# Binder side chains at the surface of a Microcystis DUF1257 protein

The target is a DUF1257 domain-containing protein from Microcystis aeruginosa.

Target sequence: MQNKRGGGGHFSVLRTKITDPEILVKSLQDLGIIVKREANVRGSNGQRVRVDIVAVLEGDYDLGWIRNTDGSFDLIVDILGVAKKHSQTELINSINAKYAVNKTLKEIKERGLN

Starting minibinder sequence: MPATFEEAVAALRADGTADQLLEILSDVRKDIVADFEAFKELVEENSDDEDRAESSEIEFRATVRQLEKAFAALLTLAAREDAQ

The predicted pose of the binder on its target:
């Protein structure tokens, strides 16, 4: 798979510490975001990238996550569009925060620390 | 009740029965702070507007602060349940 920093539109790839796809999907759903799996992320100018998880947004931009061989996920994002809009940066920050809370709750439950 | 994540950690370290919870929260916090900082840097690298860069920093700090308050609340609840 070709890593397209800036190529084919304005997609950027950001390595994250996200490792649990089910918690990521739950976190997106908790925020009211429609999720697709093993689908294309739509970018500006109709460009598409195949990813493992898609957050379907209202505009022409989706968010995507691709799992690496080490189990971490890369975020696929139209960073030029995102950098210009508070609502987009706030959304991504909210997703990461919800993931952190949900992962914490799952880890607590798995260790029986209720 | 502790008001911050750091205060909650200190209280639970004094109570050795909470070591596993502290480990979970410390690991998750480290990872999410790293992700917040990486995203903030990416936004800053792709912004030509100094007002936007300052606004992004404020958004980042507000988000981290709210997350730390949520973690402190979880630590406080866990400490109460463990004491019962």
């Amino acid at each position: 798979m070709q890593n397209k920093r800036g190529g084919g539109g304005h997609f950027s790839v950001l390595r994250t510490k996200i490792t649990d796809p089910e918690i990521l999907v739950k976190s997106l759903q908790d925020l009211g975001i429609i999720v697709k799996r093993e689908a294309n992320v739509r970018g500006s100018n109709g460009q598409r990238v195949r990813v493992d998880i898609v957050a379907v947004l209202e505009g022409d931009y989706d968010l995507g996550w691709i799992r690496n061989t080490d189990g971490s996920f890369d975020l696929i994002v139209d960073i030029l569009g995102v950098a210009k809009k508070h609502s987009q940066t706030e959304l991504i920050n909210s997703i990461n925060a919800k993931y952190a809370v949900n992962k914490t709750l799952k880890e607590i439950k798995e260790r029986g620390l209720n | 009740m502790p008001a911050t994540f750091e205060e909650a950690v200190a209280a639970l370290r004094a109570d050795g029965t909470a070591d596993q919870l502290l480990e979970i929260l410390s690991d998750v916090r480290k990872d999410i702070v790293a992700d917040f900082e990486a995203f903030k840097e990416l936004v800053e690298e792709n912004s030509d507007d100094e007002d936007r860069a300052e606004s992004s920093e404020i958004e980042f700090r507000a988000t981290v602060r709210q997350l730390e308050k949520a973690f402190a609340a979880l630590l406080t609840l866990a400490a109460r349940e463990d004491a019962q």

All structures and binding effects described here are computed, and none is measured.

## Near the target's C-terminus

The starting binder is the first template, the best design so far against which a variant is judged. The first variant changes it by Gln20Lys and Ala38Leu, both in helix 2. Gln20 rests on target Leu113, while Ala38 grazes target Leu14. Predicted binding trails that of the template, and no reliable pose emerges. Lysine may be repelled by target Arg111, or leucine may be too bulky at position 38.

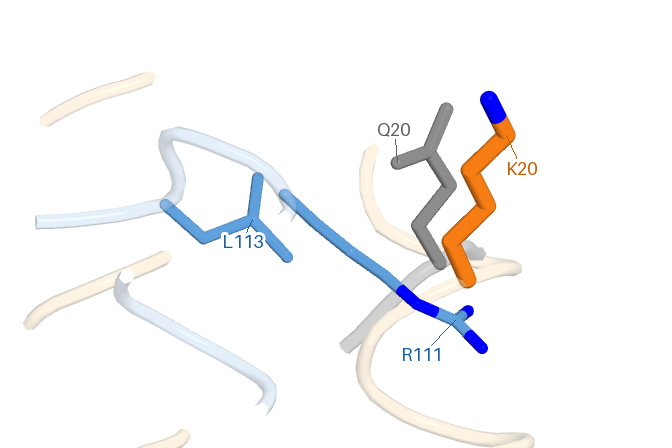
Gln20Lys near target Arg111 and Leu113, with the old side chain gray, the new one orange and target residues blue. Here and below, any dashes link polar atoms that lie close in one sampled model; only those that persist from model to model count as bonds in the text.

Glu23His replaces a salt bridge partner of target Arg111, and Leu74Glu replaces a helix 3 side chain lying against target Leu105. With both included, the binder is expected to underperform the template. Neither new residue holds a steady contact, and binder Ile24 and Ile32 lose some packing, although Phe71 gains target Thr104. Giving up a charge pair and putting a carboxylate beside a hydrophobic patch could each be costly.

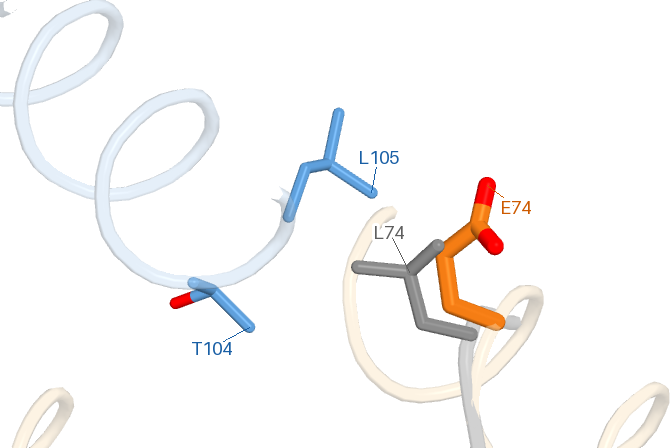
Leu74Glu beside target Thr104 and Leu105.

## Around target Asn93 and the flanks of the site

Thr63Ala shrinks a helix 3 residue that packs against target Asn93. The computed result is a large gain in binding, and this variant becomes the template. Ala63 still touches Asn93. Binder Ile32 now reaches target Tyr99, and binder Glu59 moves away from the like charge of target Glu90, while Val43 and Arg52 shed some packing. Alanine favors helices more than β-branched threonine does, and its smaller size may let the binder settle more comfortably.

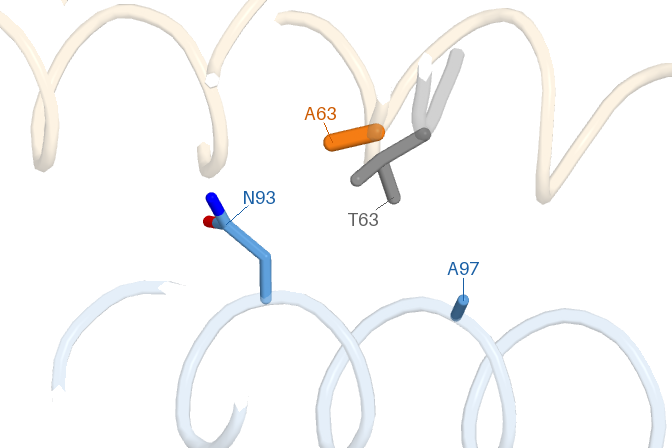
Thr63Ala facing target Asn93 and Ala97.

Val28Ile, Phe39Leu and Ser55Gln come together. Val28 sits on target Ala100, Phe39 lies among target Leu14, Val82, Thr89, Ile92 and Asn93, and Ser55 just brushes target His86. The modelled effect on complex formation is a gain, so all three are carried forward.

Ile28 extends to target Lys103 and Thr104, Leu39 keeps Leu14, Thr89 and Ile92, and Gln55 packs and hydrogen bonds with His86. Binder Arg52 also gains hydrogen bonds to target Thr89 and the Val82 backbone. The longer reach at 28 and 55 may help, but no single change can take the credit.

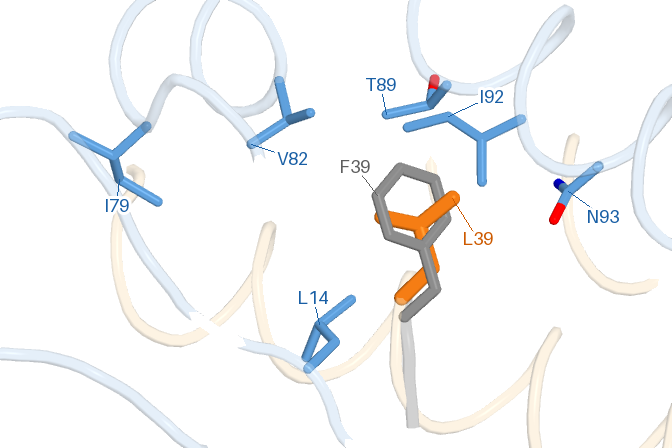
Phe39Leu among target Leu14, Ile79, Val82, Thr89, Ile92 and Asn93.

Thr17Asp adds a negative charge at a helix 2 position with no steady target contact. Predicted binding resembles that of the template, which is kept. Aspartate also finds no partner, which probably explains the indifference.

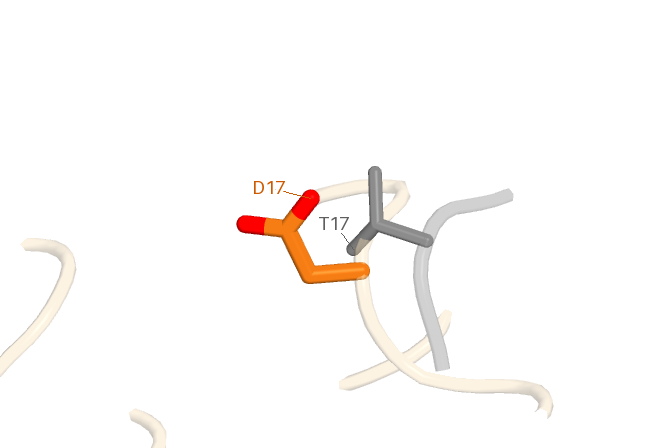
Thr17Asp, with no target residue close enough to draw.

Phe36Val removes a helix 2 aromatic ring that covers target Asn93, Asn96 and Ala97. Carrying it, the binder is expected to bind less well than the template. Valine only skims the two asparagines. Binder Gln66 picks up Ala97, but Arg52 loses its hydrogen bond to target Thr89 and Gln55 its packing on target His86. This stretch of target helix seems to need a broad side chain, and valine probably leaves a gap.

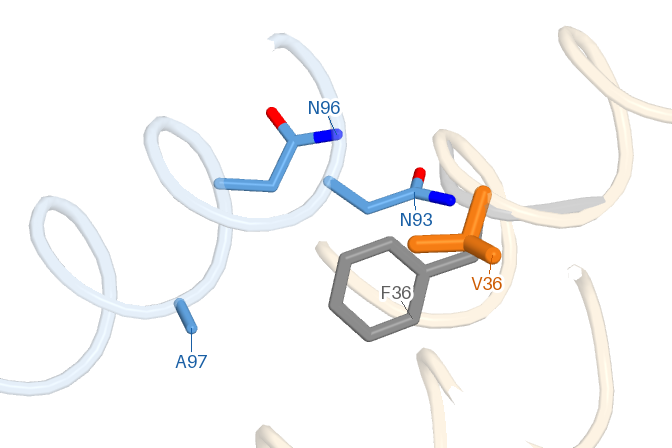
Phe36Val opposite target Asn93, Asn96 and Ala97.

Ser47Thr alters a loop residue in faint contact with target Ala83, and Ala78Phe enlarges a helix 3 residue with no lasting target contact. The prediction is a gain over the template, and both changes are adopted. Thr47 remains at the fringe of Ala83, and Phe78 just reaches target Asn114. Such light contacts do not explain the gain or show which change supplies it.

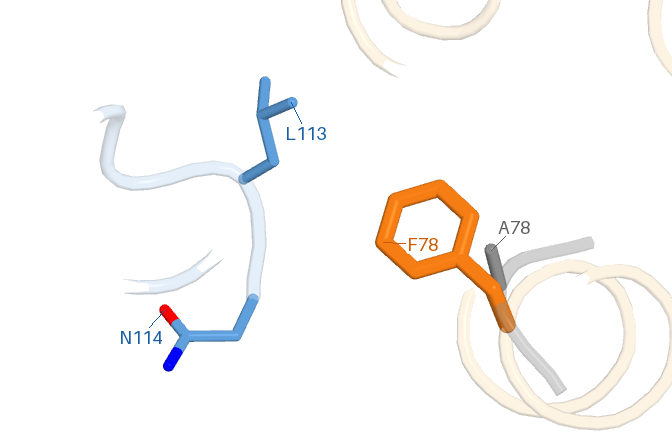
Ala78Phe near target Leu113 and Asn114.

## The polar rim and the hydrophobic face beside it

Asp82Lys reverses a charge near the end of binder helix 3, where aspartate makes no steady target contact. The computed effect on binding is negligible, and the template stands. Lysine stays clear of the target too, so charge here appears to matter little.

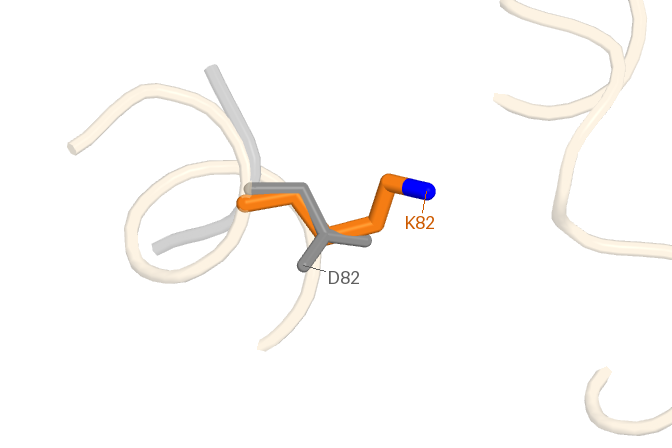
Asp82Lys, with no target residue within drawing range.

Thr17Asp returns, paired with Asp35Asn. Binder Thr17 lies off the interface, but Asp35, in helix 2, packs against target Thr16 and Lys17 and hydrogen bonds to the Lys17 backbone. Predicted binding is similar to the template's, so neither change is kept. Asn35 preserves those contacts and adds a hydrogen bond to target Asn96, while binder Phe36 slips off target Ala97 and Glu59 loses its packing on target Glu90. A backbone hydrogen bond needs no formal charge, which may be why the amide serves equally well.

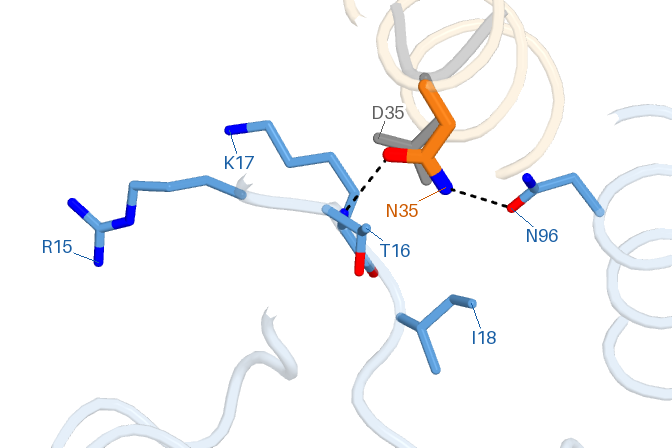
Asp35Asn beside target Arg15, Thr16, Lys17, Ile18 and Asn96.

The next variant combines Leu42Thr, Asn46Ile and Phe78Trp. In helix 2, Leu42 covers target Ser12, Leu14 and Ile79, and Asn46 leans on the same Ile79. Phe78 grazes target Asn114. With these changes, the binder is expected to fall far below the template, and it cannot be placed with confidence. Short, polar threonine plausibly leaves a hydrophobic patch uncovered, though a second β-branched residue in the helix or the larger ring could also contribute.

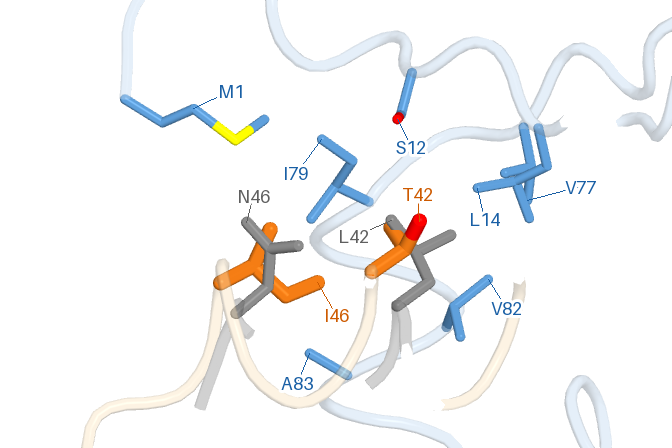
Leu42Thr and Asn46Ile near target Met1, Ser12, Leu14, Val77, Ile79, Val82 and Ala83.

Glu59Asp shortens a helix 3 side chain that hydrogen bonds to target Thr89 and is once again close to target Glu90. The computed result is parity, leaving the template in place. Asp59 hydrogen bonds to target His86 instead and packs on Thr89. One hydrogen bond appears to substitute for another, with the like charge of Glu90 still nearby.

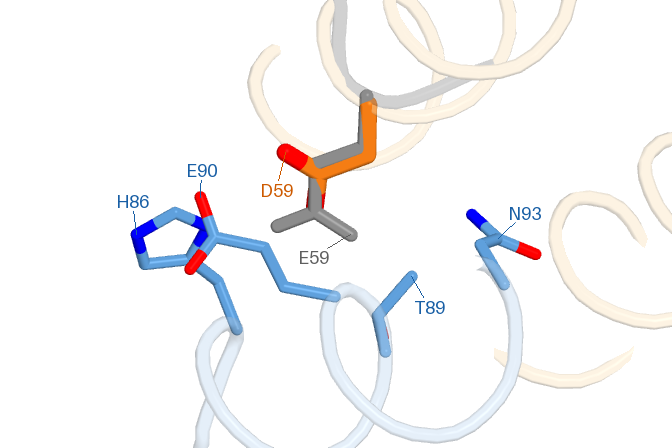
Glu59Asp among target His86, Thr89, Glu90 and Asn93.

Asp35Asn is now joined by Asp82Lys, removing the acid at target Thr16 and Lys17 along with one that lies off the interface. Modelled complex formation is essentially unchanged, and the pair is set aside. Asn35 again adds a hydrogen bond to target Asn96 as binder Phe36 leaves target Ala97, and Lys82 brushes target Leu113. The extra hydrogen bond may simply offset the lost packing.

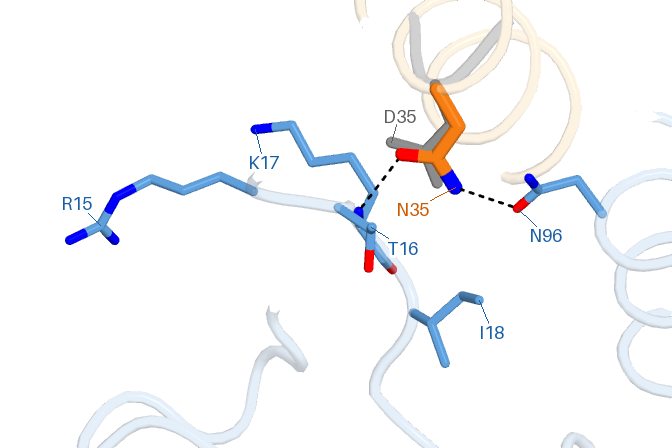
Asp35Asn with target Arg15 through Ile18 and Asn96.

Ile28Val and Leu39Phe restore two starting residues, alongside Asp35Asn. In the template, Ile28 spans target Ala100, Lys103 and Thr104, Leu39 meets target Leu14, Thr89 and Ile92, and Asp35 holds the target's Lys17 backbone. Predicted binding matches that of the template, which is retained.

Val28 keeps only Ala100, Phe39 adds target Val82, and Asn35 behaves as before. Binder Gln55 and Glu59 gain hydrogen bonds to target His86, while Arg52 loses some contacts. Both hydrophobic options seem acceptable at 28 and 39. This hints that Ser55Gln mattered in the earlier triple change, although it is never tested alone.

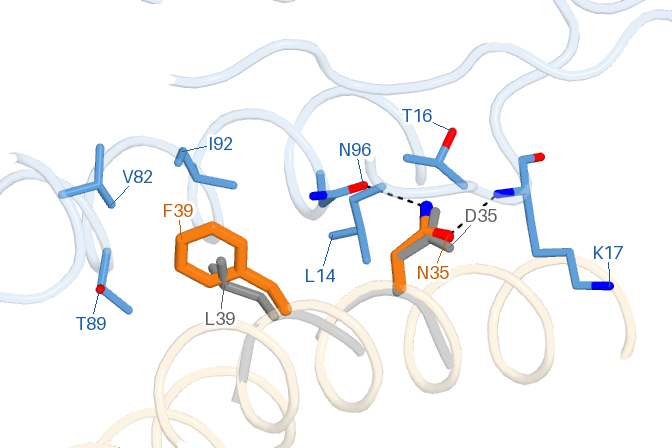
Leu39Phe and Asp35Asn with target Leu14, Thr16, Lys17, Val82, Thr89, Ile92 and Asn96.

## Along the length of binder helix 2

Gln20Arg changes the residue resting on target Leu113, and Val43Gly deletes a side chain packed against target Val82. Together they are expected to leave the binder weaker than the template. Arg20 keeps Leu113 but brings a positive charge close to target Arg111, and Gly43 hardly reaches Val82. Binder Arg52 and Glu59 both lose their hydrogen bonds to target Thr89, with Glu59 turning to target His86. Repulsion would fit the earlier lysine variant too, but glycine's lost packing and poor helix propensity are equally plausible causes.

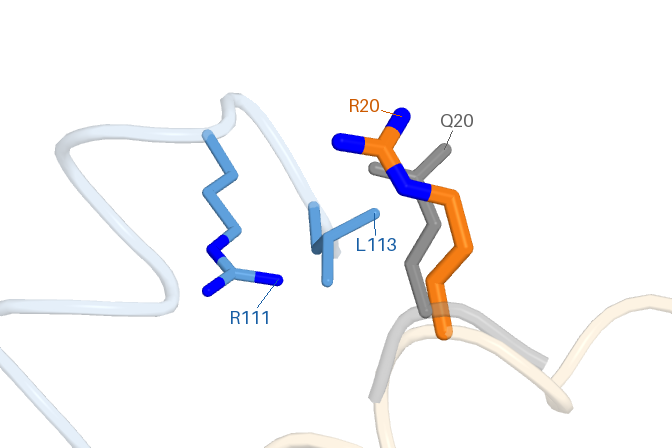
Gln20Arg near target Arg111 and Leu113.

Asp35Asn, at the target's Thr16 and Lys17 loop, is paired with Arg61Glu, at a helix 3 position without steady target contact. The prediction is level with the template, so nothing is carried forward. Glu61 remains unengaged, and Asn35 again gains target Asn96 while binder Phe36 loses target Ala97. Charge away from the interface again seems unimportant.

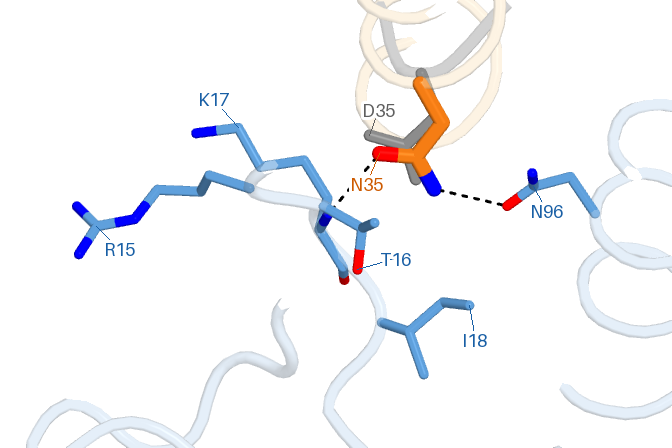
Asp35Asn next to target Asn96 and the stretch from Arg15 to Ile18.

Glu23Asp, Leu39Gln and Glu59Asn alter, respectively, the salt bridge to target Arg111, the packing on target Leu14, Thr89 and Ile92, and a hydrogen bond to Thr89. The computed effect is a loss of binding relative to the template. Asp23 keeps the charge but forms no salt bridge, apparently being too short. Gln39 hydrogen bonds to target Asn93 but abandons Leu14, and Asn59 merely packs on Thr89. The new polar contact probably cannot repay these losses, whose separate costs are unknown.

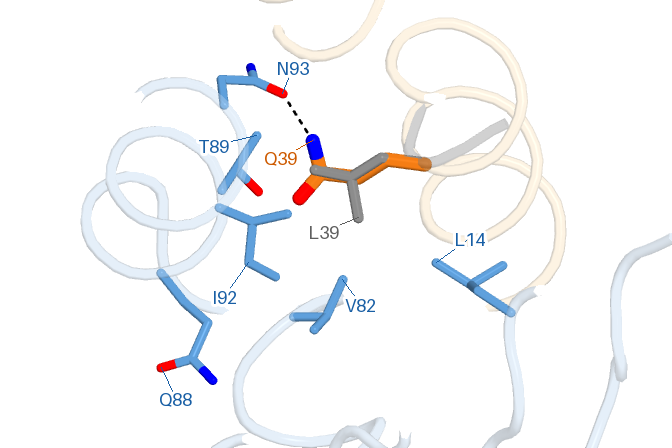
Leu39Gln among target Leu14, Val82, Gln88, Thr89, Ile92 and Asn93.

Ile32Arg, Leu39Ala and Asn46Asp all fall in helix 2. Ile32 lies against target Asn96, Tyr99 and Ala100, Leu39 against target Leu14, Thr89 and Ile92, and Asn46 against target Ile79. Predicted binding drops far below that of the template, with no dependable arrangement of the complex. Placing charges on two packing sites while hollowing out a third likely breaks up the hydrophobic face.

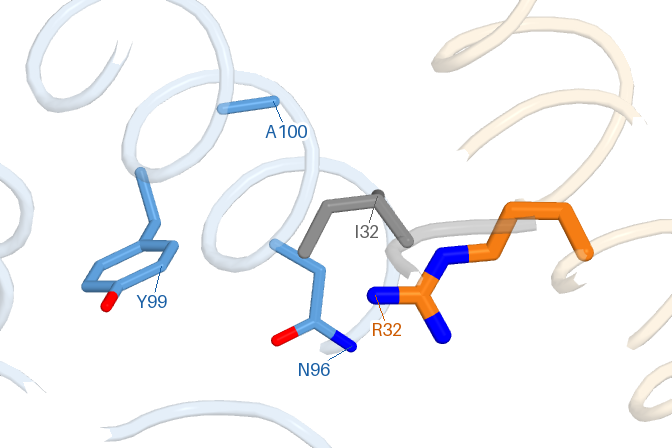
Ile32Arg beside target Asn96, Tyr99 and Ala100, with the variant superimposed on the template's pose.

Leu42Phe enlarges the side chain covering target Ser12, Leu14 and Ile79. With it, the binder is expected to track the template closely, and leucine stays. The ring keeps Ser12 and Leu14 and trades Ile79 for target Val77 and Val82, while binder Ala38 loses Leu14. The patch seems to accept either large hydrophobic side chain.

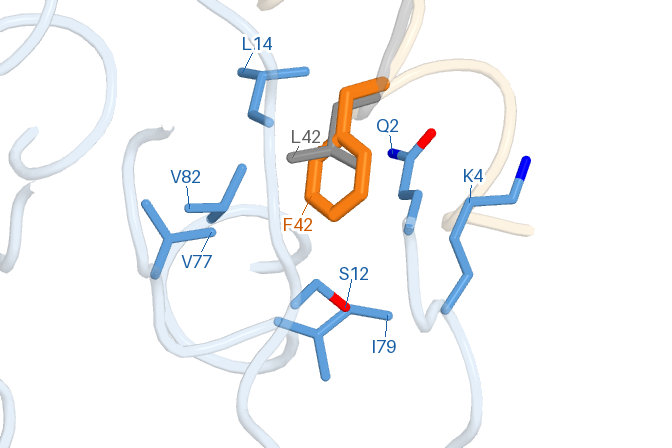
Leu42Phe near target Gln2, Lys4, Ser12, Leu14, Val77, Ile79 and Val82.

Leu25Asn replaces a residue packed on target Thr104, and Asp35Lys replaces the hydrogen bond partner of the target's Lys17 backbone. The computed result is a large loss relative to the template, with no trustworthy pose. Unlike aspartate or asparagine, lysine cannot accept a hydrogen bond, and it brings positive charge toward target Arg15 and Lys17. The polar residue at 25 could be just as damaging.

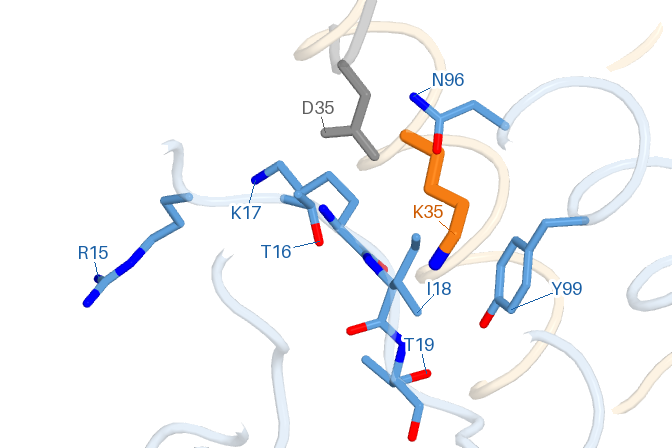
Asp35Lys near target Arg15 through Thr19, Asn96 and Tyr99, with the variant superimposed on the template's pose.

## The complete interface

The best design carries Val28Ile, Phe39Leu, Ser47Thr, Ser55Gln, Thr63Ala and Ala78Phe. It is predicted to bind far better than the starting binder, with a confidently modelled interface.

Final sequence: MPATFEEAVAALRADGTADQLLEILSDIRKDIVADFEALKELVEENTDDEDRAEQSEIEFRAAVRQLEKAFAALLTLFAREDAQ

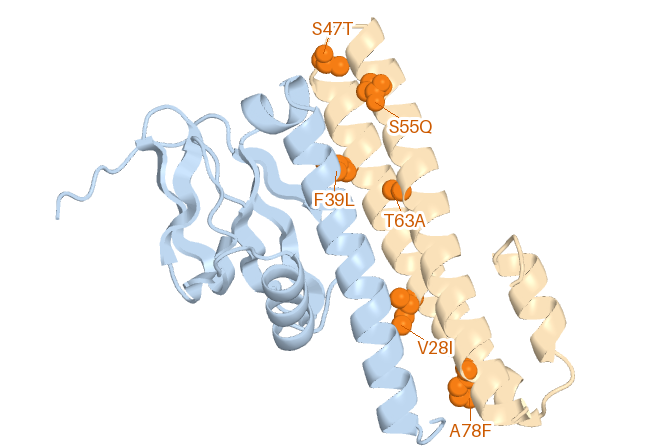
The whole final complex, with the target pale blue, the binder pale orange and side chains that differ from the start as orange spheres.

The predictions favor a continuous hydrophobic face on binder helix 2. Leu21, Ile24, Leu25, Ile28 and Ile32 follow the target helix from Ile108 back to Asn96, supported by Phe71 and Leu74 from helix 3. Leu39, Leu42 and Val43 cover the patch around target Leu14, Ile79, Val82 and Ile92. Leucine or phenylalanine suits 39 and 42, and valine or isoleucine suits 28. The clearest single-change preferences lie at target Asn93: phenylalanine over valine at binder position 36, and alanine over threonine at 63.

At the rim, the predictions favor glutamate at 23, long enough to reach target Arg111, and aspartate or asparagine at 35 for the target's Lys17 backbone. Binder Arg52, Gln55 and either acid at 59 engage the region of target His86 and Thr89. Charge at binder positions 17, 61 and 82 makes little predicted difference.

The changes to avoid, mostly inferred from combined variants, are positive charge at binder positions 20 and 35, and polar, charged or very small residues in place of the larger hydrophobic ones along the binding face.